# Nanobody variants against the Prochlorococcus DUF2808 domain-containing protein

Target sequence: MFKKKLLSAIKKSFFIGFSAFLFGTGSSILAPRTSASPGFFEYQWDPEPGYKRLKYYQSSSERNERSTYYFFLRGKDRKEDIKKLTIAIPDYFKATIKTKKLNLCKVKVGGYTERTRCLENIPSLIEVNDKQTIIDIFPEKPIPFNKDNYAVVMKIFNPRKRGMFQFRALSQNADEIPISTYLGTWNIDVQ

Starting nanobody, numbered sequentially along the chain: QVQLQESGGGLVQAGGSLRLSCAASGFIFIPDQMGWYRQAPGKEREFVAAITSEGLAGYADSVKGRFTISRDNAKNTVYLQMNSLKPEDTAVYYCAAFYWTDDYFLEYWGQGTQVTVSS

Computed backbone of the complex, before any changes:
Amino acid sequence: MFKKKLLSAIKKSFFIGFSAFLFGTGSSILAPRTSASPGFFEYQWDPEPGYKRLKYYQSSSERNERSTYYFFLRGKDRKEDIKKLTIAIPDYFKATIKTKKLNLCKVKVGGYTERTRCLENIPSLIEVNDKQTIIDIFPEKPIPFNKDNYAVVMKIFNPRKRGMFQFRALSQNADEIPISTYLGTWNIDVQ
Amino acid sequence: QVQLQESGGGLVQAGGSLRLSCAASGFIFIPDQMGWYRQAPGKEREFVAAITSEGLAGYADSVKGRFTISRDNAKNTVYLQMNSLKPEDTAVYYCAAFYWTDDYFLEYWGQGTQVTVSS
């Protein structure tokens, strides 16, 4: 209760100037590298190098089609145990995301001869905000720092608008310090 | 429009010190968290240190005890004091600012500053 009230108050104080935040959506977007002087996000702003790309699977890349997504967090993608996972979704990704269509799995990552599949469902509390731009996942036990592969599984209908959508992954690993660490970005292509 | 400007990078000998600064300009909000990431050639970007608006700091294991993060909320500036530098600390250092609303997660990144530690 106390922690949630504090977080709510902090977030409300940050709500000034909402329109400038929309122009800031260019973080991690492939935009031309800006010079210090005249840069525009679309033309000159490029978050590369250093942008960390995470792997994903989608059963369909076609707009308006049903698709099952596996957002991978492979063993090599994790540097610590994960107690909380946050997925930030661009607000222009217009799809219906239902909590009951989300789960966390230990996975077999597919390849040429094998399909990607869930090996073990990981019991988790999953929350989707009203605007469907933030997914919070609280595994019952932390996702371990080891060689095993995990994924967030999402079943949706793809949005009607094609494009590239950057889904940001962040984690919290410390028991007492609420530091969110950037894990990487799933750069989703919808055609 | 929000921009992050890093400064304080450069060339230093092993065992030396540097102090990085990152000023956030064009403020519309106070970031919930500011921090530093680094990327060496041919490697993935990795977490170095972060500090919350309340002053709670976290560090990567590789820098604990050598690096200290601090923050001036009135100036929206974050600092990284880097002591006992090693050649392995050679990288481009990126400032990051994160914040959450009920509706959005927003992130901003600087363009990076080069830190080179010679043996």

All structures and binding outcomes here come from computation, and none is a measurement.

Round 1. The predicted interaction between the target and the I28Y/Y104Q variant suffers badly. In the starting binder, I28 in CDR1 has no stable target contact, while Y104 in CDR3 rests against target D91. The variant cannot be placed reliably. Losing the aromatic ring at 104 may matter, but the two edits are not separated.

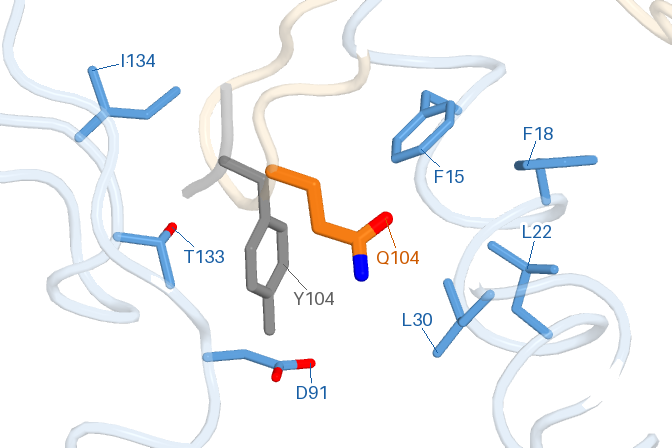
Y104Q, with the old side chain gray, the new one orange, and target residues including D91, T133 and I134 blue. Dashes in these pictures mark polar contacts in a single prediction; the discussion ignores those that don't recur across predictions.

Round 2. With I28H in place, the binder is predicted to fall far short of the running best, still the starting design. A polar ring replaces an aliphatic side chain, and no dependable pose results. Since binder I28 has no steady partner, the contacts do not explain the loss.

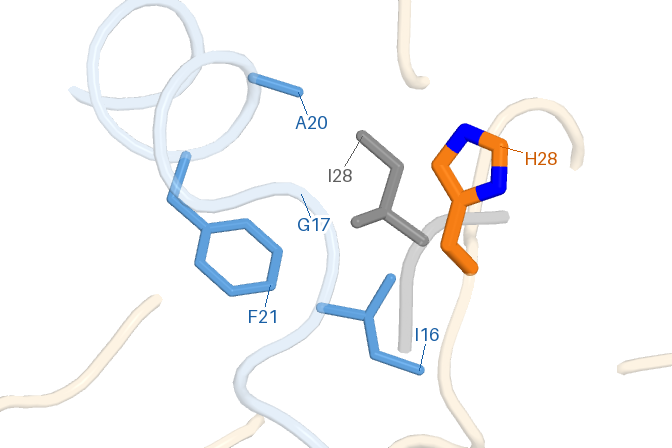
I28H laid onto the earlier pose, near target I16, A20 and F21.

Round 3. As long as L56D and Y104W are included, the binder is expected to underperform the running best by a wide margin. Its placement becomes uncertain. Binder L56 in CDR2 normally lies against target P178, a nonpolar contact that probably suits aspartate poorly. Tryptophan may also be too bulky beside target D91.

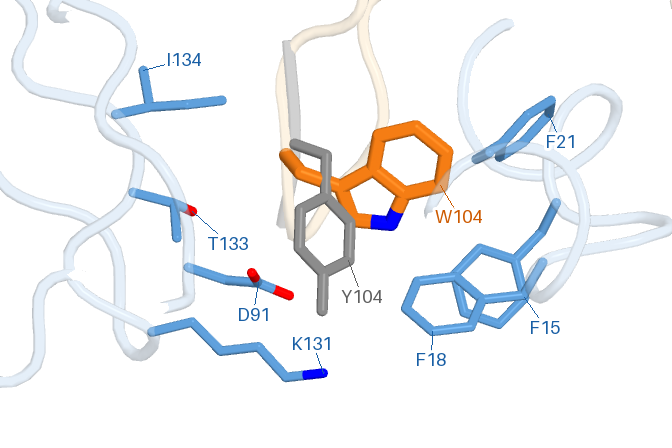
Y104W laid onto the earlier pose, near target D91, K131 and T133.

Round 4. Once E107D is introduced, the modelled interaction strengthens greatly. Binder E107 in CDR3 both leans on target R168 and forms a salt bridge with it, and the shorter aspartate keeps the bridge. The pose shifts, bringing binder W100 against target L170, so the shorter acid may let the loop sit more favorably. This variant becomes the running best.

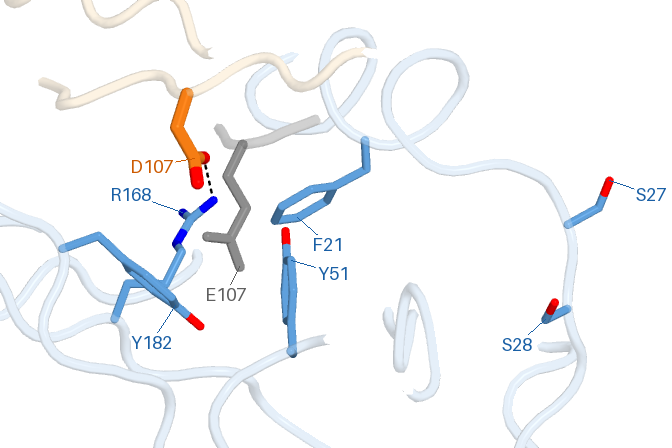
E107D with target Y51, R168 and Y182.

Round 5. For the Q33E/Y104T variant, the computed interaction suffers heavily. In the running best, Q33 in CDR1 contacts target I179 and hydrogen-bonds to the target S180 backbone, while binder Y104 lies against target D91 and T133. The variant has no trustworthy pose. Glutamate lacks the amide's hydrogen-bond donor and threonine lacks the ring, and either could be responsible.

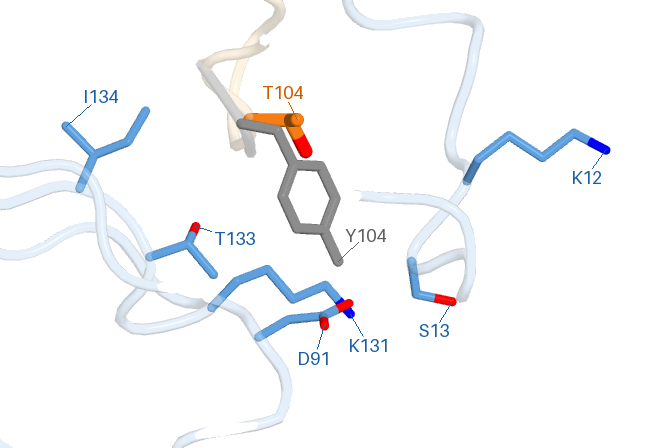
Y104T laid onto the earlier pose, near target D91, T133 and I134.

Round 6. With Y99I and Y104S in place, predicted binding drops far below that of the running best. Binder Y99 in CDR3 has no consistent partner, whereas Y104 meets target D91 and T133. That makes the small serine the likelier cause, though there is no reliable pose to confirm it.

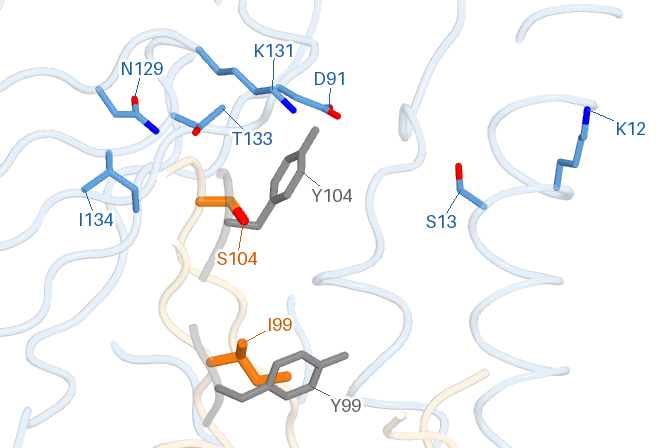
Y104S and Y99I with target D91, N129 and T133.

Round 7. As long as it carries G58M, the binder is expected to trail the running best badly. Binder G58 in CDR2 only grazes target I179. The variant's pose is unresolved, but a plausible reading is that there is no room here for a long side chain.

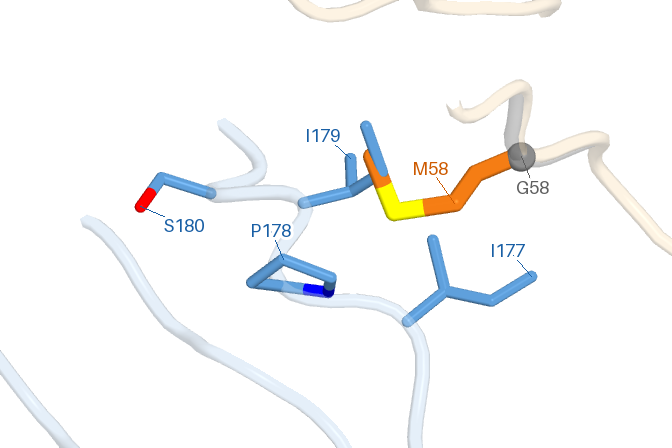
G58M laid onto the earlier pose, beside target I177 through S180.

Round 8. Once Q33T and A57I are introduced, the predicted interaction weakens sharply, leaving no clear binding mode. Threonine may be too short to reach the target S180 backbone as binder Q33 does. In CDR2, isoleucine adds branched bulk where A57 just brushes target I177. Neither edit can be blamed individually.

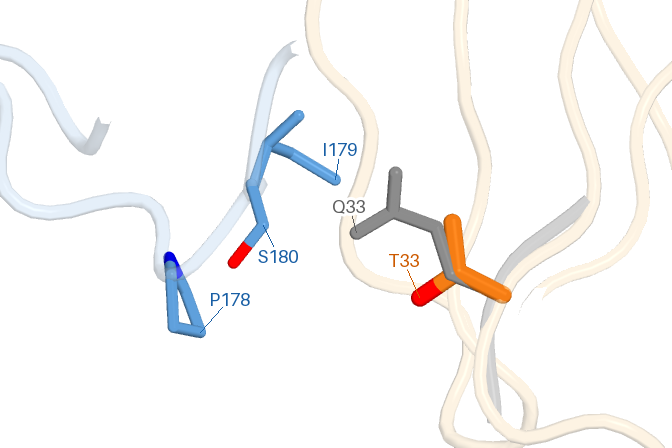
Q33T laid onto the earlier pose, beside target P178, I179 and S180.

Round 9. The modelled interaction between the target and the A50M/D103T variant suffers severely. Beforehand, binder A50 in CDR2 sits against target I179, and D103 in CDR3 contacts target K131 and makes backbone hydrogen bonds to target N129 and T133. The new contacts cannot be assigned. Methionine may crowd target I179, and threonine removes a negative charge beside a lysine.

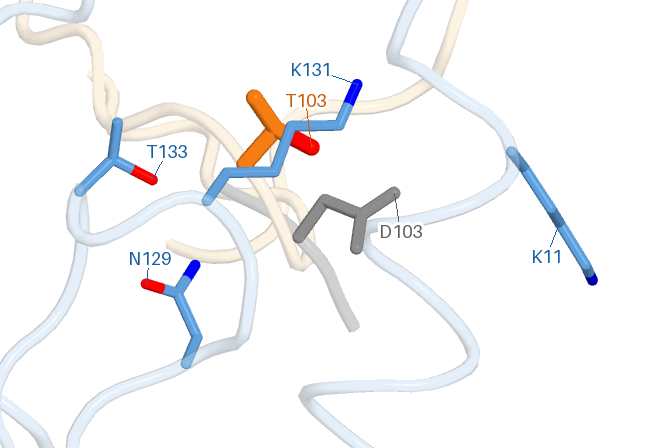
D103T with target N129, K131 and T133.

Round 10. With L56Y and F105Q in place, the binder is predicted to perform much worse than the running best. Both edits alter nonpolar contacts: binder L56 with target P178, and F105 in CDR3 with target A88 and L170. No convincing pose emerges. Glutamine probably covers the hydrophobic patch poorly, though the larger tyrosine may contribute too.

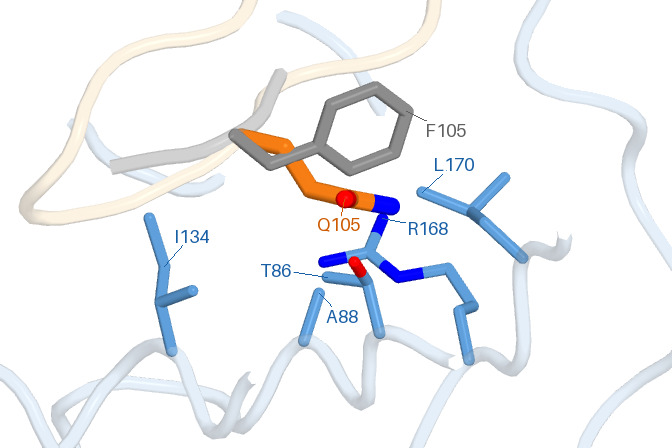
F105Q laid onto the earlier pose, near target A88, R168 and L170.

Round 11. As long as D32R and L56I are included, expected binding is far weaker than for the running best, and the pose is uncertain. Binder D32 in CDR1 lies against target K3, so arginine could bring like charges together. Isoleucine stays hydrophobic but changes the shape offered to target P178.

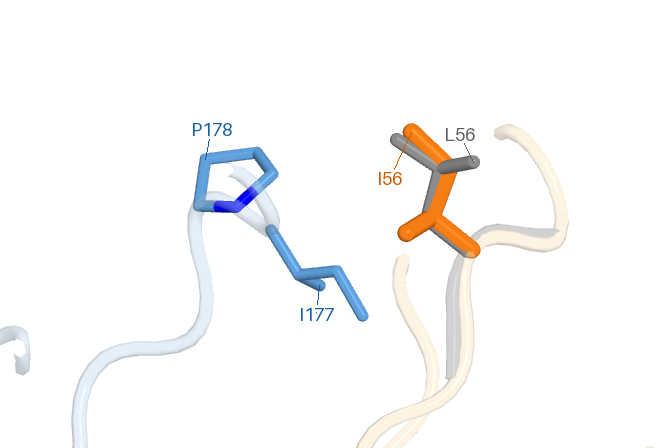
L56I laid onto the earlier pose, beside target I177 and P178.

Round 12. Once D32Q and E54L are introduced, the computed interaction weakens greatly, and the binder finds no settled position. Binder E54 in CDR2 has no lasting target contact, while D32 meets target K3. Together with round 11, this suggests that the acid at 32 is useful, although neither round isolates it.

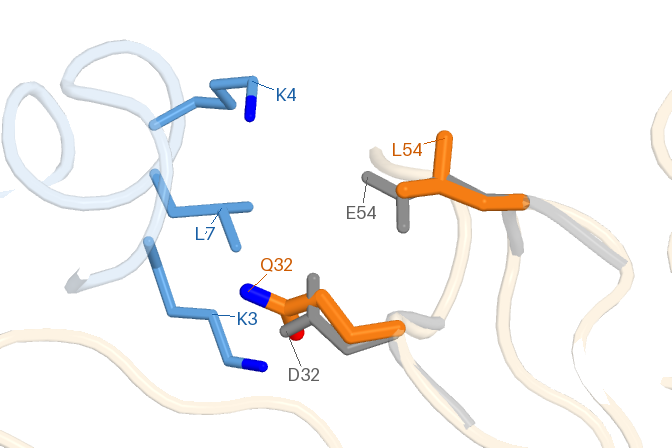
D32Q and E54L laid onto the earlier pose, near target K3, K4 and L7.

Round 13. For the I28T/D102K variant, the predicted interaction benefits. Binder position 28 still has no stable partner. In CDR3, D102 only skims target N129 and I134, whereas K102 makes a backbone hydrogen bond to N129. The pose shifts, and binder framework residue Y94 meets target P49. A backbone bond does not require lysine, so the gain may reflect loop positioning by either edit. Both join E107D in the running best.

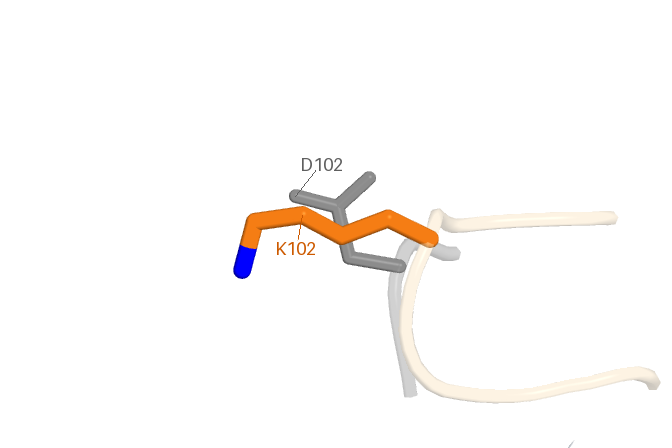
D102K with the old binder laid onto the new pose and no target residue close enough to draw.

Round 14. With Q33Y in place, the binder is predicted to lag far behind the running best, with no credible pose. Binder Q33 contacts target I179 and hydrogen-bonds to the target S180 backbone, an arrangement a rigid ring probably cannot reproduce. This single edit supports a preference for glutamine that also fits rounds 5 and 8.

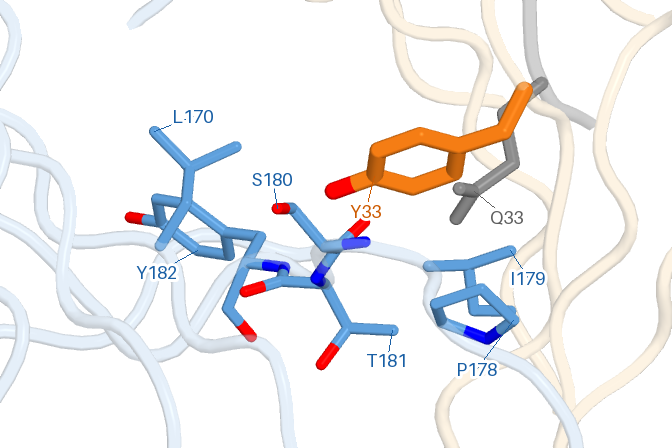
Q33Y with target L170, I179, S180 and Y182.

Round 15. As long as Y99I and W100F are included, the binder is expected to outbind the running best. In CDR3, Y99 by now lightly touches target F2 and L6, while I99 has no steady contact. Binder W100 rests on target L170, while the smaller F100 rests on target S180. The pose shifts, and binder F98 loses its packing against target L170, so the contacts do not readily explain the gain. Both edits are carried forward, and the tolerance of I99 here points further toward Y104S as the problem in round 6.

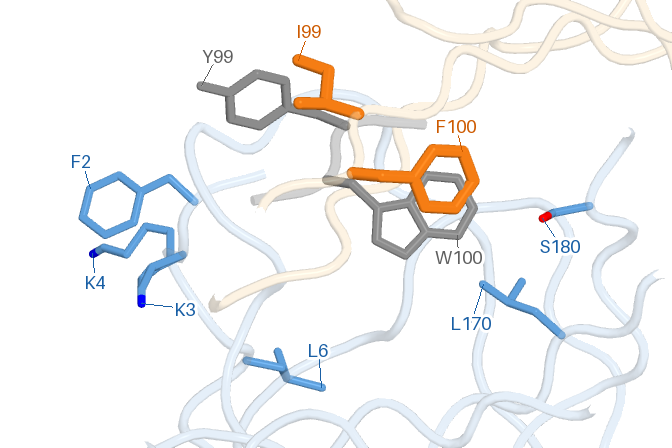
W100F and Y99I with target F2, L6, L170 and S180.

Round 16. Once F98H and Y104T are introduced, the modelled interaction weakens steeply. In CDR3, F98 grazes target L170, S180 and Y182, but H98 holds no stable contact. Binder Y104 lies against target D91, but T104 merely brushes target A88, I134 and R168. In the shifted pose, binder F100 and F105 gain packing against target L170 and T86 respectively, and binder D103 forms a salt bridge with target K131. These gains apparently cannot offset the two edits, which are dropped.

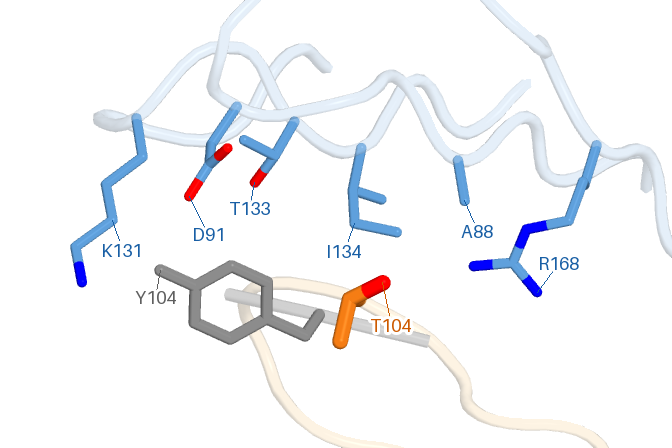
Y104T with target A88, D91, I134 and R168.

The best design overall comes from round 15. It carries I28T, Y99I, W100F, D102K and E107D, has a confidently modelled interface, and is predicted to bind far better than the start.

Final sequence: QVQLQESGGGLVQAGGSLRLSCAASGFTFIPDQMGWYRQAPGKEREFVAAITSEGLAGYADSVKGRFTISRDNAKNTVYLQMNSLKPEDTAVYYCAAFIFTKDYFLDYWGQGTQVTVSS

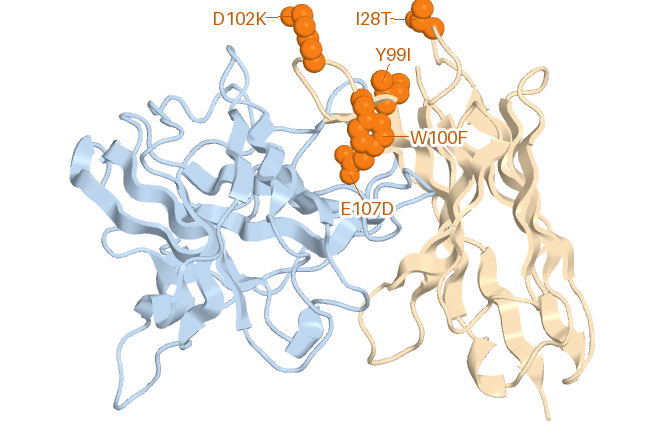
The final complex, with the target pale blue, the binder pale orange and side chains that differ from the start as orange spheres.

The predictions favor a binder that fits closely along target P178 through Y182. On the binder, this means a hydrogen-bonding glutamine at 33, small residues at 50 and 58, leucine at 56, and the framework aromatics Y37, F47 and W109. Binder E44 adds a salt bridge to target K52, and binder R45 bonds to the target P49 backbone. These framework roles rest on modelled contacts alone, since no edit tests them.

In CDR3, the clearest preference is for a short acid at 107, facing target R168. The favored loop also has F100 against target S180, D103 beside target K131, Y104 against target D91, and F105 over target A88, R168 and L170.

The predictions argue most directly against tyrosine at binder position 33, methionine at 58 and histidine at 28. They also favor keeping binder D32, L56 and Y104: every variant replacing one of these fares far worse, though always with a second edit that may share the blame.